# Heavy-chain mutations in an antibody Fv designed against heat shock protein 15

Heat shock protein 15 is a small bacterial RNA-binding protein that associates with the large ribosomal subunit. The site examined here combined a helical face, short strands and the adjoining loops.

Target sequence: MDRPEQNETVRLDLWLWAARFFKTRSLAKQAVEHGKIEVGGQRPKPSRAVRVGDALKVTRGDEVFELEVLGLSDTRGPAKVAQALYAESDASRQAREEARARRAAERVGYKPPEGRPDKRARRLIRALGDIDAL

Starting Fv sequence: VH: QVQLVQSGAEVKKPGASVKVSCKASGYDAIPRYIHWVRQAPGQGLEWMGYINIVLKKTKYNEKFKGKATMTSDTSASTAYMELSSLRSDDTAVYYCARRPVLQILFLYWGQGTTVTVSS VL: DIVMTQSPSTLSASVGDRVTITCKASQSISTKLAWYQQKPGKAPKLLISDASTLQSGVPSRFSGSGSGTEFTLTISSLQPDDFATYFCQQTYSDPATFGQGTKLEIK

Here is the predicted structure of the unmutated complex.
């Protein structure tokens, strides 16, 4: 059996689907084509090679995720395996949680109870670690 | 908080092997790379390599290839490092550690495991 | 591999002193440098990242500066809790490499 030693890569659109950022490969491809994804600060093609250690910026709806690629996959496995393919920076996670809590508080017209909405929302999102959990 | 809890001190004879464990726990215990760092008595720190606990992917500092073998038990959130063919110069404290995302520095450290190799 | 060289190896000082520890890199590492404090029998504790960014909970008497190949850690008014060994680490590229350490002792 031949086992070549090479830097592994996976197409960006396939990786985004495998990591569960998008429900289908077609949606992942569309997101890349519409400028929702940056790799190393640059706008890529859907076929852009993704490598371990790449910095990704993923815009999905109102939210921006800043990620490090930790693993590669060309298949869509269970959520826990998909979550192991990347990690979000603490700053990115915190910014998203704070924005969600602010929008929720403004929507109901009340100041949130001291420490409740912002802290609970941050804990739940961090504890789940799953982008799809929303 | 993230915690890294390592197995206890070991005393071994030359030629033996030892397996050190590092269990990740706490609120933010995410399957991530676990790094291993050694510190010989009275000396500085040396990066040995890492393992991704879930994906089982490893990378070794070339200096430690053939000496160290890194494995993991995903369900236990535990990384292991086995040192083979121990010599007296393998006497050191062995730390596990975690990096923040997109950074090469080490923020979370285990308490260290002292391995002593003597005849 | 990027070689990190610290000086001095040992530094004796009194409470209240201003002390400075130097770390030099064998090539330019931009501002990619971390400082750690280590007390006997304990793991290193991160003090400063990116040459000058103080970690949460680290007293303001600690500061870092430098870029390129030369970096300093300064303690403006030494306290009893500060007697420890200090390590720098380049955070520029793998393999991660550390300085040999500076032991800060009571005079």
């Amino acid at each position: 059996m031949d086992r070549p030693e090479q830097n592994e890569t996976v197409r960006l659109d396939l990786w985004l689907w495998a990591a569960r950022f998008f429900k289908t490969r077609s949606l992942a491809k569309q997101a890349v084509e519409h400028g929702k994804i940056e790799v190393g600060g640059q706008r890529p093609k859907p076929s852009r090679a993704v490598r371990v250690g790449d910095a990704l910026k993923v815009t999905r709806g109102d939210e921006v995720f800043e990620l490090e690629v930790l693993g590669l996959s060309d298949t869509r496995g269970p959520a826990k395996v998909a979550q192991a393919l990347y990690a979000e920076s603490d700053a990115s996670r915190q910014a998203r949680e704070e924005a969600r809590a602010r929008r929720a508080a403004e929507r109901v017209g009340y100041k949130p109870p001291e420490g409740r909405p912002d802290k609970r929302a941050r804990r739940l999102i961090r504890a789940l670690g799953d982008i799809d959990a929303l | 908080q993230v915690q890294l809890v390592q197995s206890g001190a070991e005393v071994k004879k030359p030629g033996a092997s030892v397996k050190v464990s590092c269990k990740a726990s706490g609120y933010d215990a995410i399957p991530r790379y676990i790094h291993w760092v050694r510190q010989a008595p009275g000396q500085g720190l040396e990066w040995m390599g890492y393992i991704n606990i879930v994906l089982k992917k490893t990378k070794y500092n070339e200096k430690f290839k053939g000496k160290a073998t890194m494995t993991s038990d995903t369900s236990a959130s535990t990384a292991y490092m086995e040192l083979s063919s121990l010599r007296s110069d393998d006497t050191a404290v062995y730390y596990c550690a975690r990096r923040p995302v997109l950074q090469i520095l080490f923020l979370y450290w285990g308490q260290g495991t002292t391995v002593t190799v003597s005849s | 591999d990027i070689v990190m060289t610290q000086s001095p190896s040992t530094l004796s000082a009194s409470v209240g002193d201003r002390v400075t520890i130097t770390c030099k890199a064998s090539q330019s590492i931009s501002t990619k440098l971390a400082w750690y404090q280590q007390k006997p029998g304990k793991a290193p504790k991160l003090l400063i990242s990116d040459a000058s960014t103080l970690q949460s909970g680290v007293p303001s008497r600690f500061s870092g500066s430098g870029s390129g190949t030369e970096f300093t850690l300064t303690i403006s008014s030494l306290q009893p809790d500060d007697f420890a060994t200090y390590f720098c680490q380049q955070t520029y590229s793998d393999p991660a490499t550390f300085g040999q350490g500076t032991k800060l002792e009571i005079k």

Antibody residues carry the prefix H: for the heavy chain or L: for the light chain, target residues carry none, and numbering is sequential along each chain. All structures and binding effects described here were computed, and none was measured.

In the starting model, CDR-H1 met target Leu70, CDR-H2 lay against the helical residues Ala84 and Leu85, and CDR-H3 covered Ala55, Glu68 and the stretch from Ala87 to Ser89. Each mutant was made from, and compared with, the best design at that point, termed the baseline.

## 1. H:Y33L

The CDR-H1 mutation H:Y33L was expected to enhance affinity greatly. H:Tyr33 had rested on Leu70 and hydrogen-bonded to its backbone, whereas leucine kept only the packing. The pose shifted, however: H:Arg32 came to lie against Ala84, and H:Asn52 formed hydrogen bonds to the backbones of Leu70 and Ala84. The smaller side chain probably let the neighbouring residues settle more closely onto the target. This mutant became the baseline.

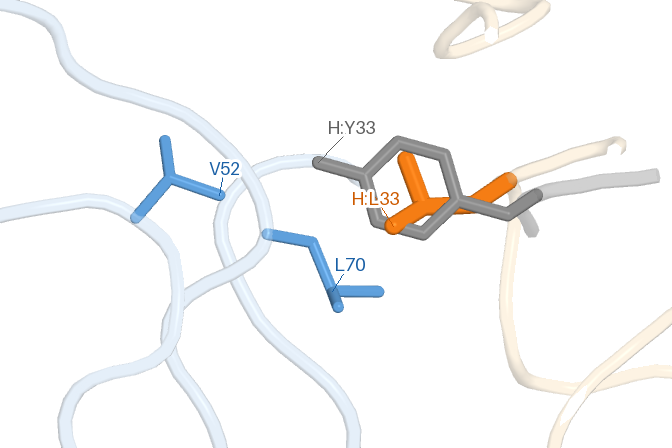
H:Y33L beside target Val52 and Leu70, with the old side chain in gray, the new one in orange and target residues in blue. Only one of the repeated predictions is pictured each time, with dashes for its possible hydrogen bonds; the description keeps to bonds found in a majority of the models.

## 2. H:P31K

H:P31K, in the same loop, was predicted to stabilize the complex. Proline had made no lasting contact, while lysine formed a hydrogen bond to Gln83 on the target helix. H:Arg32 also moved its packing from Ala84 to Ala87. The gain plausibly came from a long side chain that could donate a hydrogen bond, although release of the proline's backbone constraint may have contributed. The mutation was carried forward.

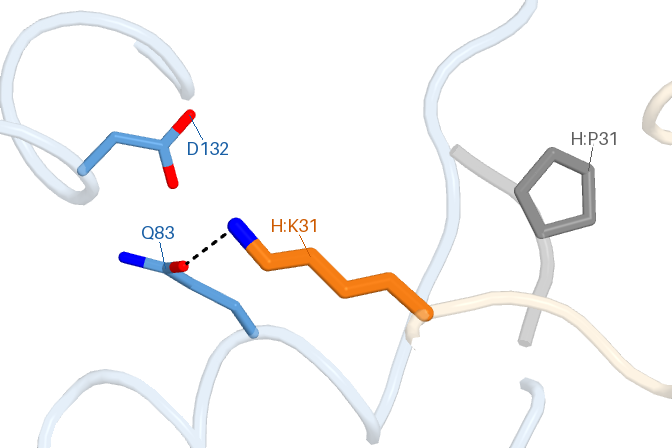
H:P31K with target Gln83 and Asp132, the previous binder superimposed on the new pose.

## 3. H:Y27D

Predicted affinity was essentially unchanged by H:Y27D. In CDR-H1, H:Tyr27 had both packed against Arg93 and hydrogen-bonded to it. Aspartate made no persistent contact despite its complementary charge, and H:Leu55 lost its packing on Leu85. The interaction with Arg93 therefore seemed to contribute little, and the baseline was kept.

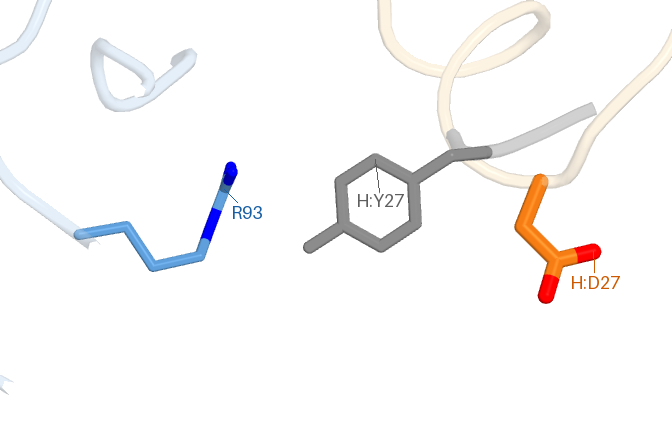
H:Y27D shown with target Arg93.

## 4. H:N52L

The CDR-H2 mutant H:N52L was inferior by the score. Asparagine had bridged the backbones of Leu70 and Ala84 through hydrogen bonds; leucine, similar in size but lacking the amide, merely packed against Leu70. The bond from H:Lys31 to Gln83 also disappeared, as did the contacts of H:Val54 with Ala84 and H:Leu55 with Gly71. These wider losses suggested that the amide helped to position its neighbours. H:Asn52 was retained.

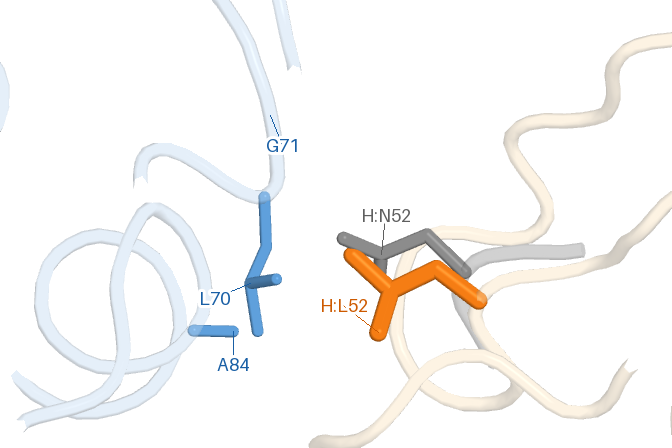
H:N52L among target Leu70, Gly71 and Ala84.

## 5. H:Y27Q

H:Y27Q was expected neither to help nor to hurt. Glutamine only grazed Arg93, reproducing neither the packing nor the hydrogen bond of tyrosine. As with aspartate, the loss carried no evident cost, implying that this contact was peripheral to the interface. The mutation was not adopted.

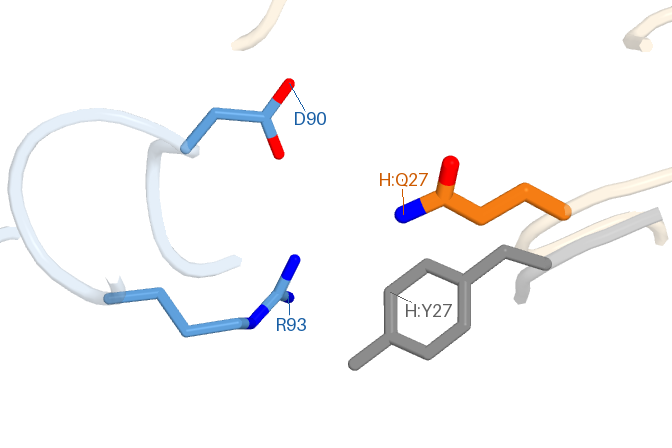
H:Y27Q with target Asp90 and Arg93.

## 6. H:Y50T

Shortening a CDR-H2 side chain through H:Y50T was predicted to destabilize the complex. H:Tyr50 had made only marginal contact with Val52, and threonine had no steady partner on the target. H:Lys31 also lost its hydrogen bond to Gln83. The large ring may have supported the surrounding loops in a way that its slight direct contact did not reveal. Tyrosine stayed in the baseline.

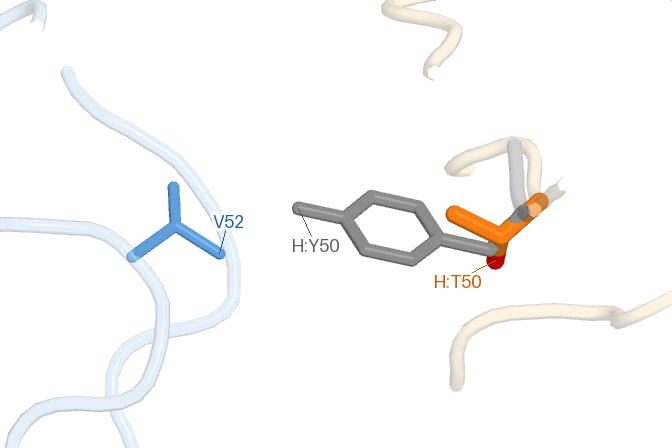
H:Y50T shown with target Val52.

## 7. H:L33I

The conservative mutation H:L33I was expected to reduce affinity. Isoleucine packed against Leu70 as leucine had, but H:Asn52 lost its hydrogen bond to the Ala84 backbone. Because the two isomers are similarly hydrophobic, shape was the likely cause: branching at the β-carbon places bulk nearer the main chain and could have disturbed the local fit. H:Leu33 was kept.

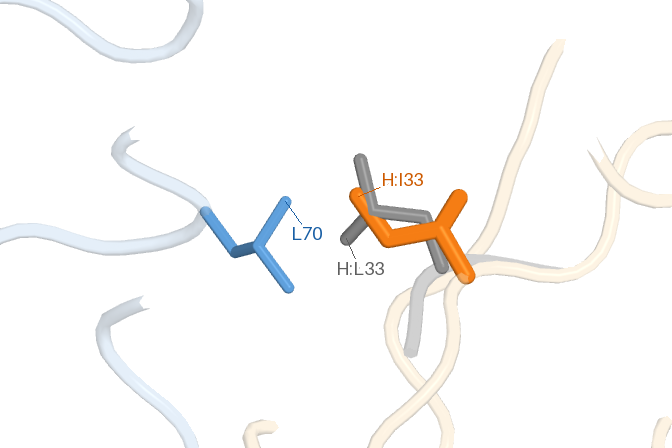
H:L33I beside target Leu70.

## 8. H:I104R

In CDR-H3, H:I104R was comparable to the baseline by the score. Isoleucine had not engaged the target consistently, and the longer arginine just brushed Gly53. Tolerance of so different a side chain suggested a position at the rim of the interface, where a charge could remain solvated. The baseline did not change.

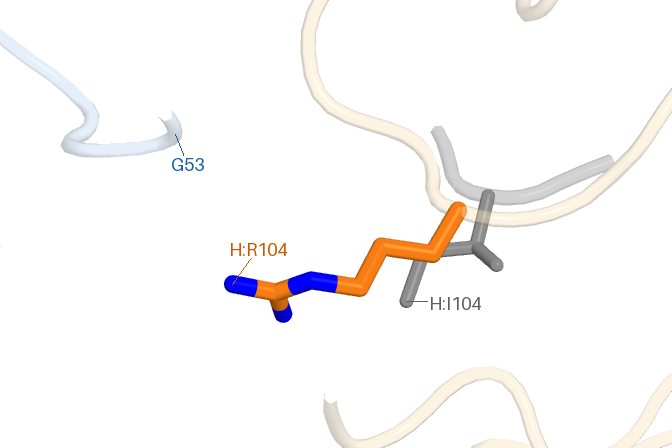
H:I104R with target Gly53.

## 9. H:L33D

H:L33D was predicted to destabilize the complex severely. Aspartate scarcely reached Leu70, on which leucine had packed. Both hydrogen bonds from H:Asn52 to the target backbone were lost, together with that from H:Lys31 to Gln83, and a new contact between H:Val101 and Glu68 did not compensate. A short carboxylate is costly to desolvate and was presumably a poor partner for the hydrophobic Leu70. The mutant was discarded.

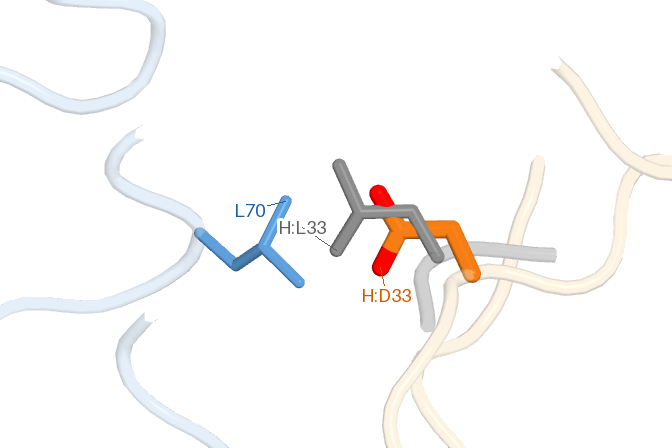
H:L33D shown with target Leu70.

## 10. H:L55Y

Placing an aromatic ring in CDR-H2 with H:L55Y was expected to hurt binding. Leucine had lain against Gly71, Ala84 and Leu85. Tyrosine kept the latter two contacts, gave up Gly71, and both packed on Val81 and hydrogen-bonded to its backbone. The contacts alone did not explain the result, although leucine may have fitted better between the target's loop and helix. H:Leu55 remained in place.

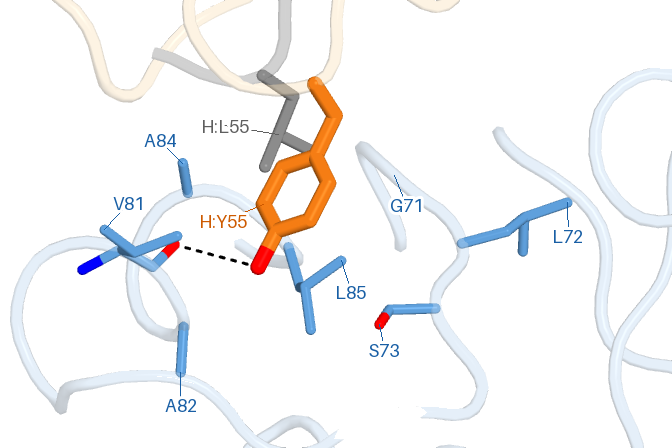
H:L55Y among target Gly71, Leu72, Val81, Ala84 and Leu85.

## 11. H:Y50R

H:Y50R left the predicted stability of the complex about the same. Arginine, like tyrosine, touched Val52 only lightly. Its long side chain and flat guanidinium group may have occupied the space of the ring in a way that threonine could not. With no advantage evident, the mutation was not carried forward.

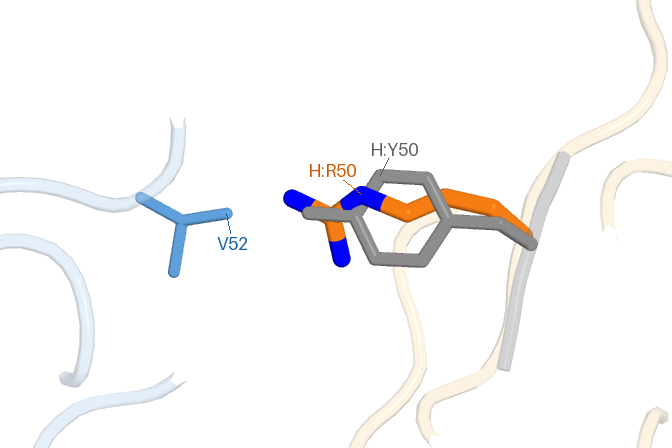
H:Y50R beside target Val52.

## 12. H:V101K

The CDR-H3 mutant H:V101K was far inferior by the score. Valine had sat against Ala87, Glu88 and Ser89, but the lysine mutant could not be placed reliably on the target, so its contacts could not be interpreted. A long, charged side chain may have been ill suited to a surface that accommodated a compact nonpolar one. The baseline retained valine.

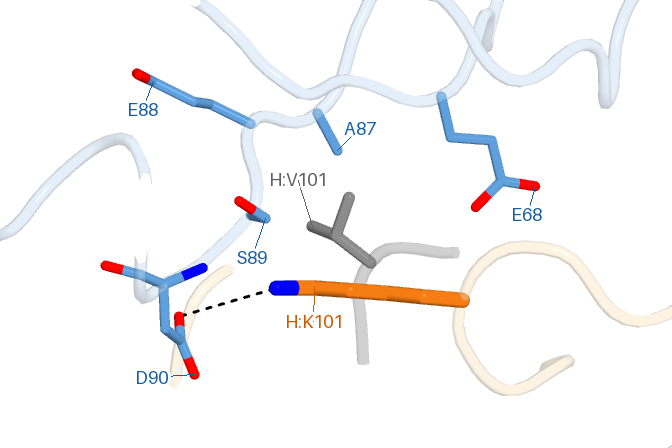
H:V101K with target Glu68, Ala87, Glu88, Ser89 and Asp90.

## 13. H:Y50M

A reduction in affinity was expected from H:Y50M. Methionine made the same glancing contact with Val52 as tyrosine, and H:Ile30 gained packing on Lys80, so the contacts offered no clear cause. Taken together, the mutants at this position hinted at a preference for a large side chain with a planar, polar end, which tyrosine and arginine have and threonine and methionine lack. The mutation was set aside.

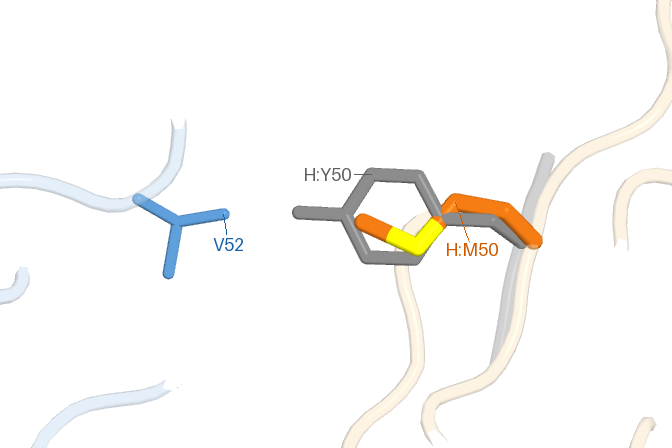
H:Y50M shown with target Val52.

## 14. H:K59E

The charge reversal H:K59E had no appreciable effect on predicted affinity. This CDR-H2 lysine had only skimmed Asn7, near the target's N-terminus, and glutamate made no sustained contact. Neither charge appeared to have an important partner there, and the baseline stood.

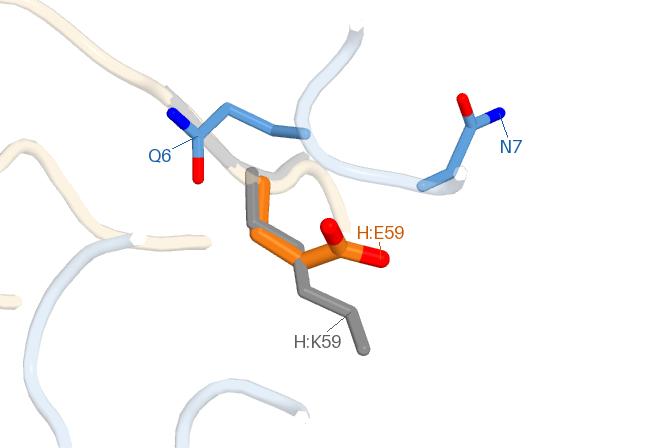
H:K59E with target Gln6 and Asn7.

## 15. H:K57Q

H:K57Q, also in CDR-H2, was superior by the score. Whereas lysine had formed no stable contact, glutamine hydrogen-bonded to the backbone of Leu72, extending the hold on the loop that contained Leu70 and Gly71. A neutral amide can both donate and accept hydrogen bonds and is easier to desolvate than a charged amine, which probably suited it to this exposed main chain. The mutant became the baseline.

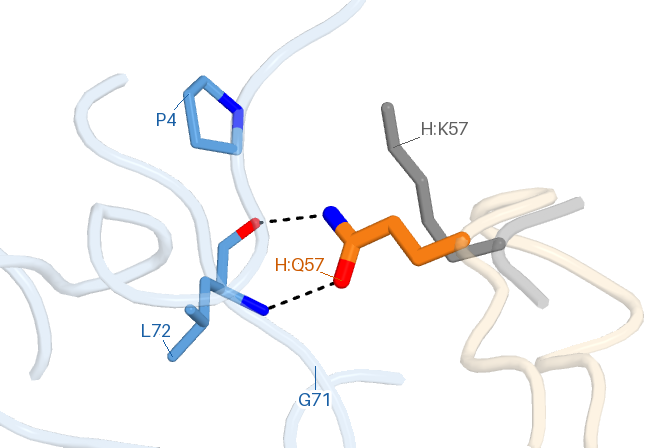
H:K57Q with target Pro4, Gly71 and Leu72.

## 16. H:V54L

Enlarging a CDR-H2 side chain through H:V54L was predicted neither to stabilize nor to destabilize the complex. Valine had contacted Ala84 alone, while leucine also reached Lys80 and Val81, and H:Lys31 gained packing on Gln83 and Ala84. Why the added contacts brought no benefit was unclear; they may have been too exposed to contribute much. H:Val54 was kept.

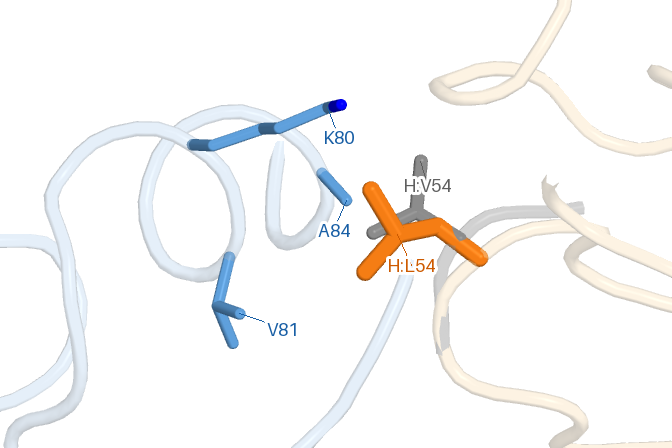
H:V54L beside target Lys80, Val81 and Ala84.

## 17. H:V101K

On the baseline that now contained H:Gln57, H:V101K was expected to reduce affinity. Lysine kept valine's contact with Ser89 and formed a salt bridge to Asp90, but no longer packed on Ala87 or Glu88. In addition, H:Leu55 parted from Gly71 and H:Leu102 from Leu67. The charge pair apparently could not repay the loss of close packing, a reading consistent with the larger penalty on the earlier baseline. The mutation was not adopted.

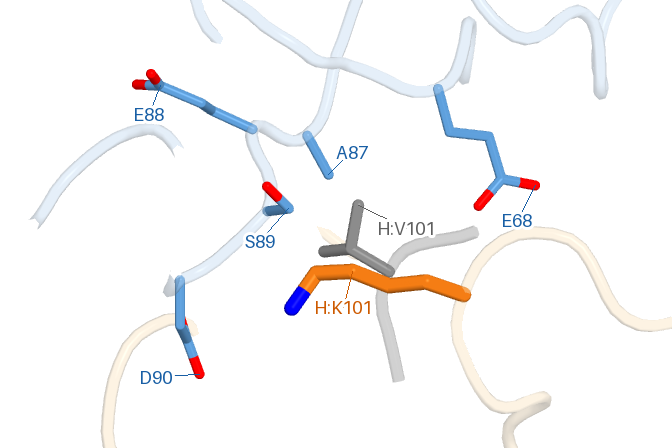
H:V101K shown with target Glu68 and the segment from Ala87 to Asp90.

## The resulting design and the preferences of the site

The best design combined H:Y33L, H:P31K and H:K57Q with an unchanged light chain, and was far superior to the starting Fv by the score. Its interface was predicted with confidence.

Final Fv sequence: VH: QVQLVQSGAEVKKPGASVKVSCKASGYDAIKRLIHWVRQAPGQGLEWMGYINIVLKQTKYNEKFKGKATMTSDTSASTAYMELSSLRSDDTAVYYCARRPVLQILFLYWGQGTTVTVSS VL: DIVMTQSPSTLSASVGDRVTITCKASQSISTKLAWYQQKPGKAPKLLISDASTLQSGVPSRFSGSGSGTEFTLTISSLQPDDFATYFCQQTYSDPATFGQGTKLEIK

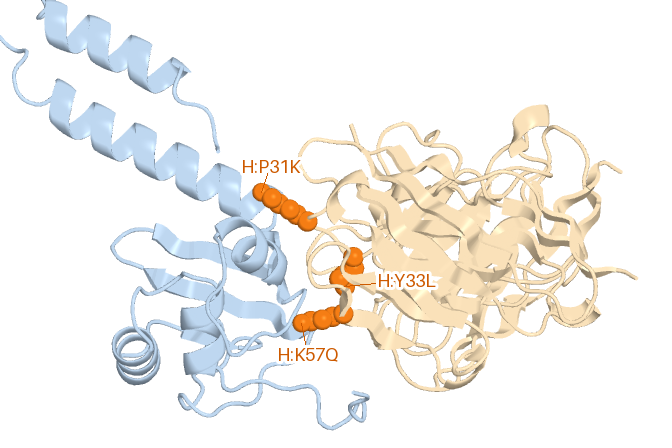
The final complex, with the target in pale blue, the binder in pale orange and the side chains that differ from the start as orange spheres.

The predictions favoured a heavy-chain interface that spanned the target's Leu70 loop and the helix bearing Ala84. Aliphatic side chains supplied the packing: H:Leu33 on Leu70, H:Leu55 across Gly71, Ala84 and Leu85, and either valine or leucine at H:54 on Ala84. In CDR-H3, the compact H:Val101 covered Ala87 to Ser89. H:Leu102, which was never varied, lay on Ala55, Leu67 and Glu68 and made a backbone hydrogen bond to the last of these.

Among polar residues, the predictions favoured neutral amides opposite the target's main chain, with H:Asn52 bridging Leu70 and Ala84 and H:Gln57 reaching Leu72, and a long donor, H:Lys31, opposite Gln83. H:Tyr50, which packed against Val52 in the final model, could be exchanged for arginine, and the substitutions tested at H:27, H:59 and H:104 made little difference.

The changes to avoid, on these predictions, were an aromatic, β-branched or acidic residue at H:33, loss of the amide at H:52, threonine or methionine at H:50, tyrosine at H:55 and lysine at H:101. Additional contacts did not by themselves improve a design; the models favoured nonpolar side chains of closely matched shape, flanked by hydrogen bonds to the target's backbone.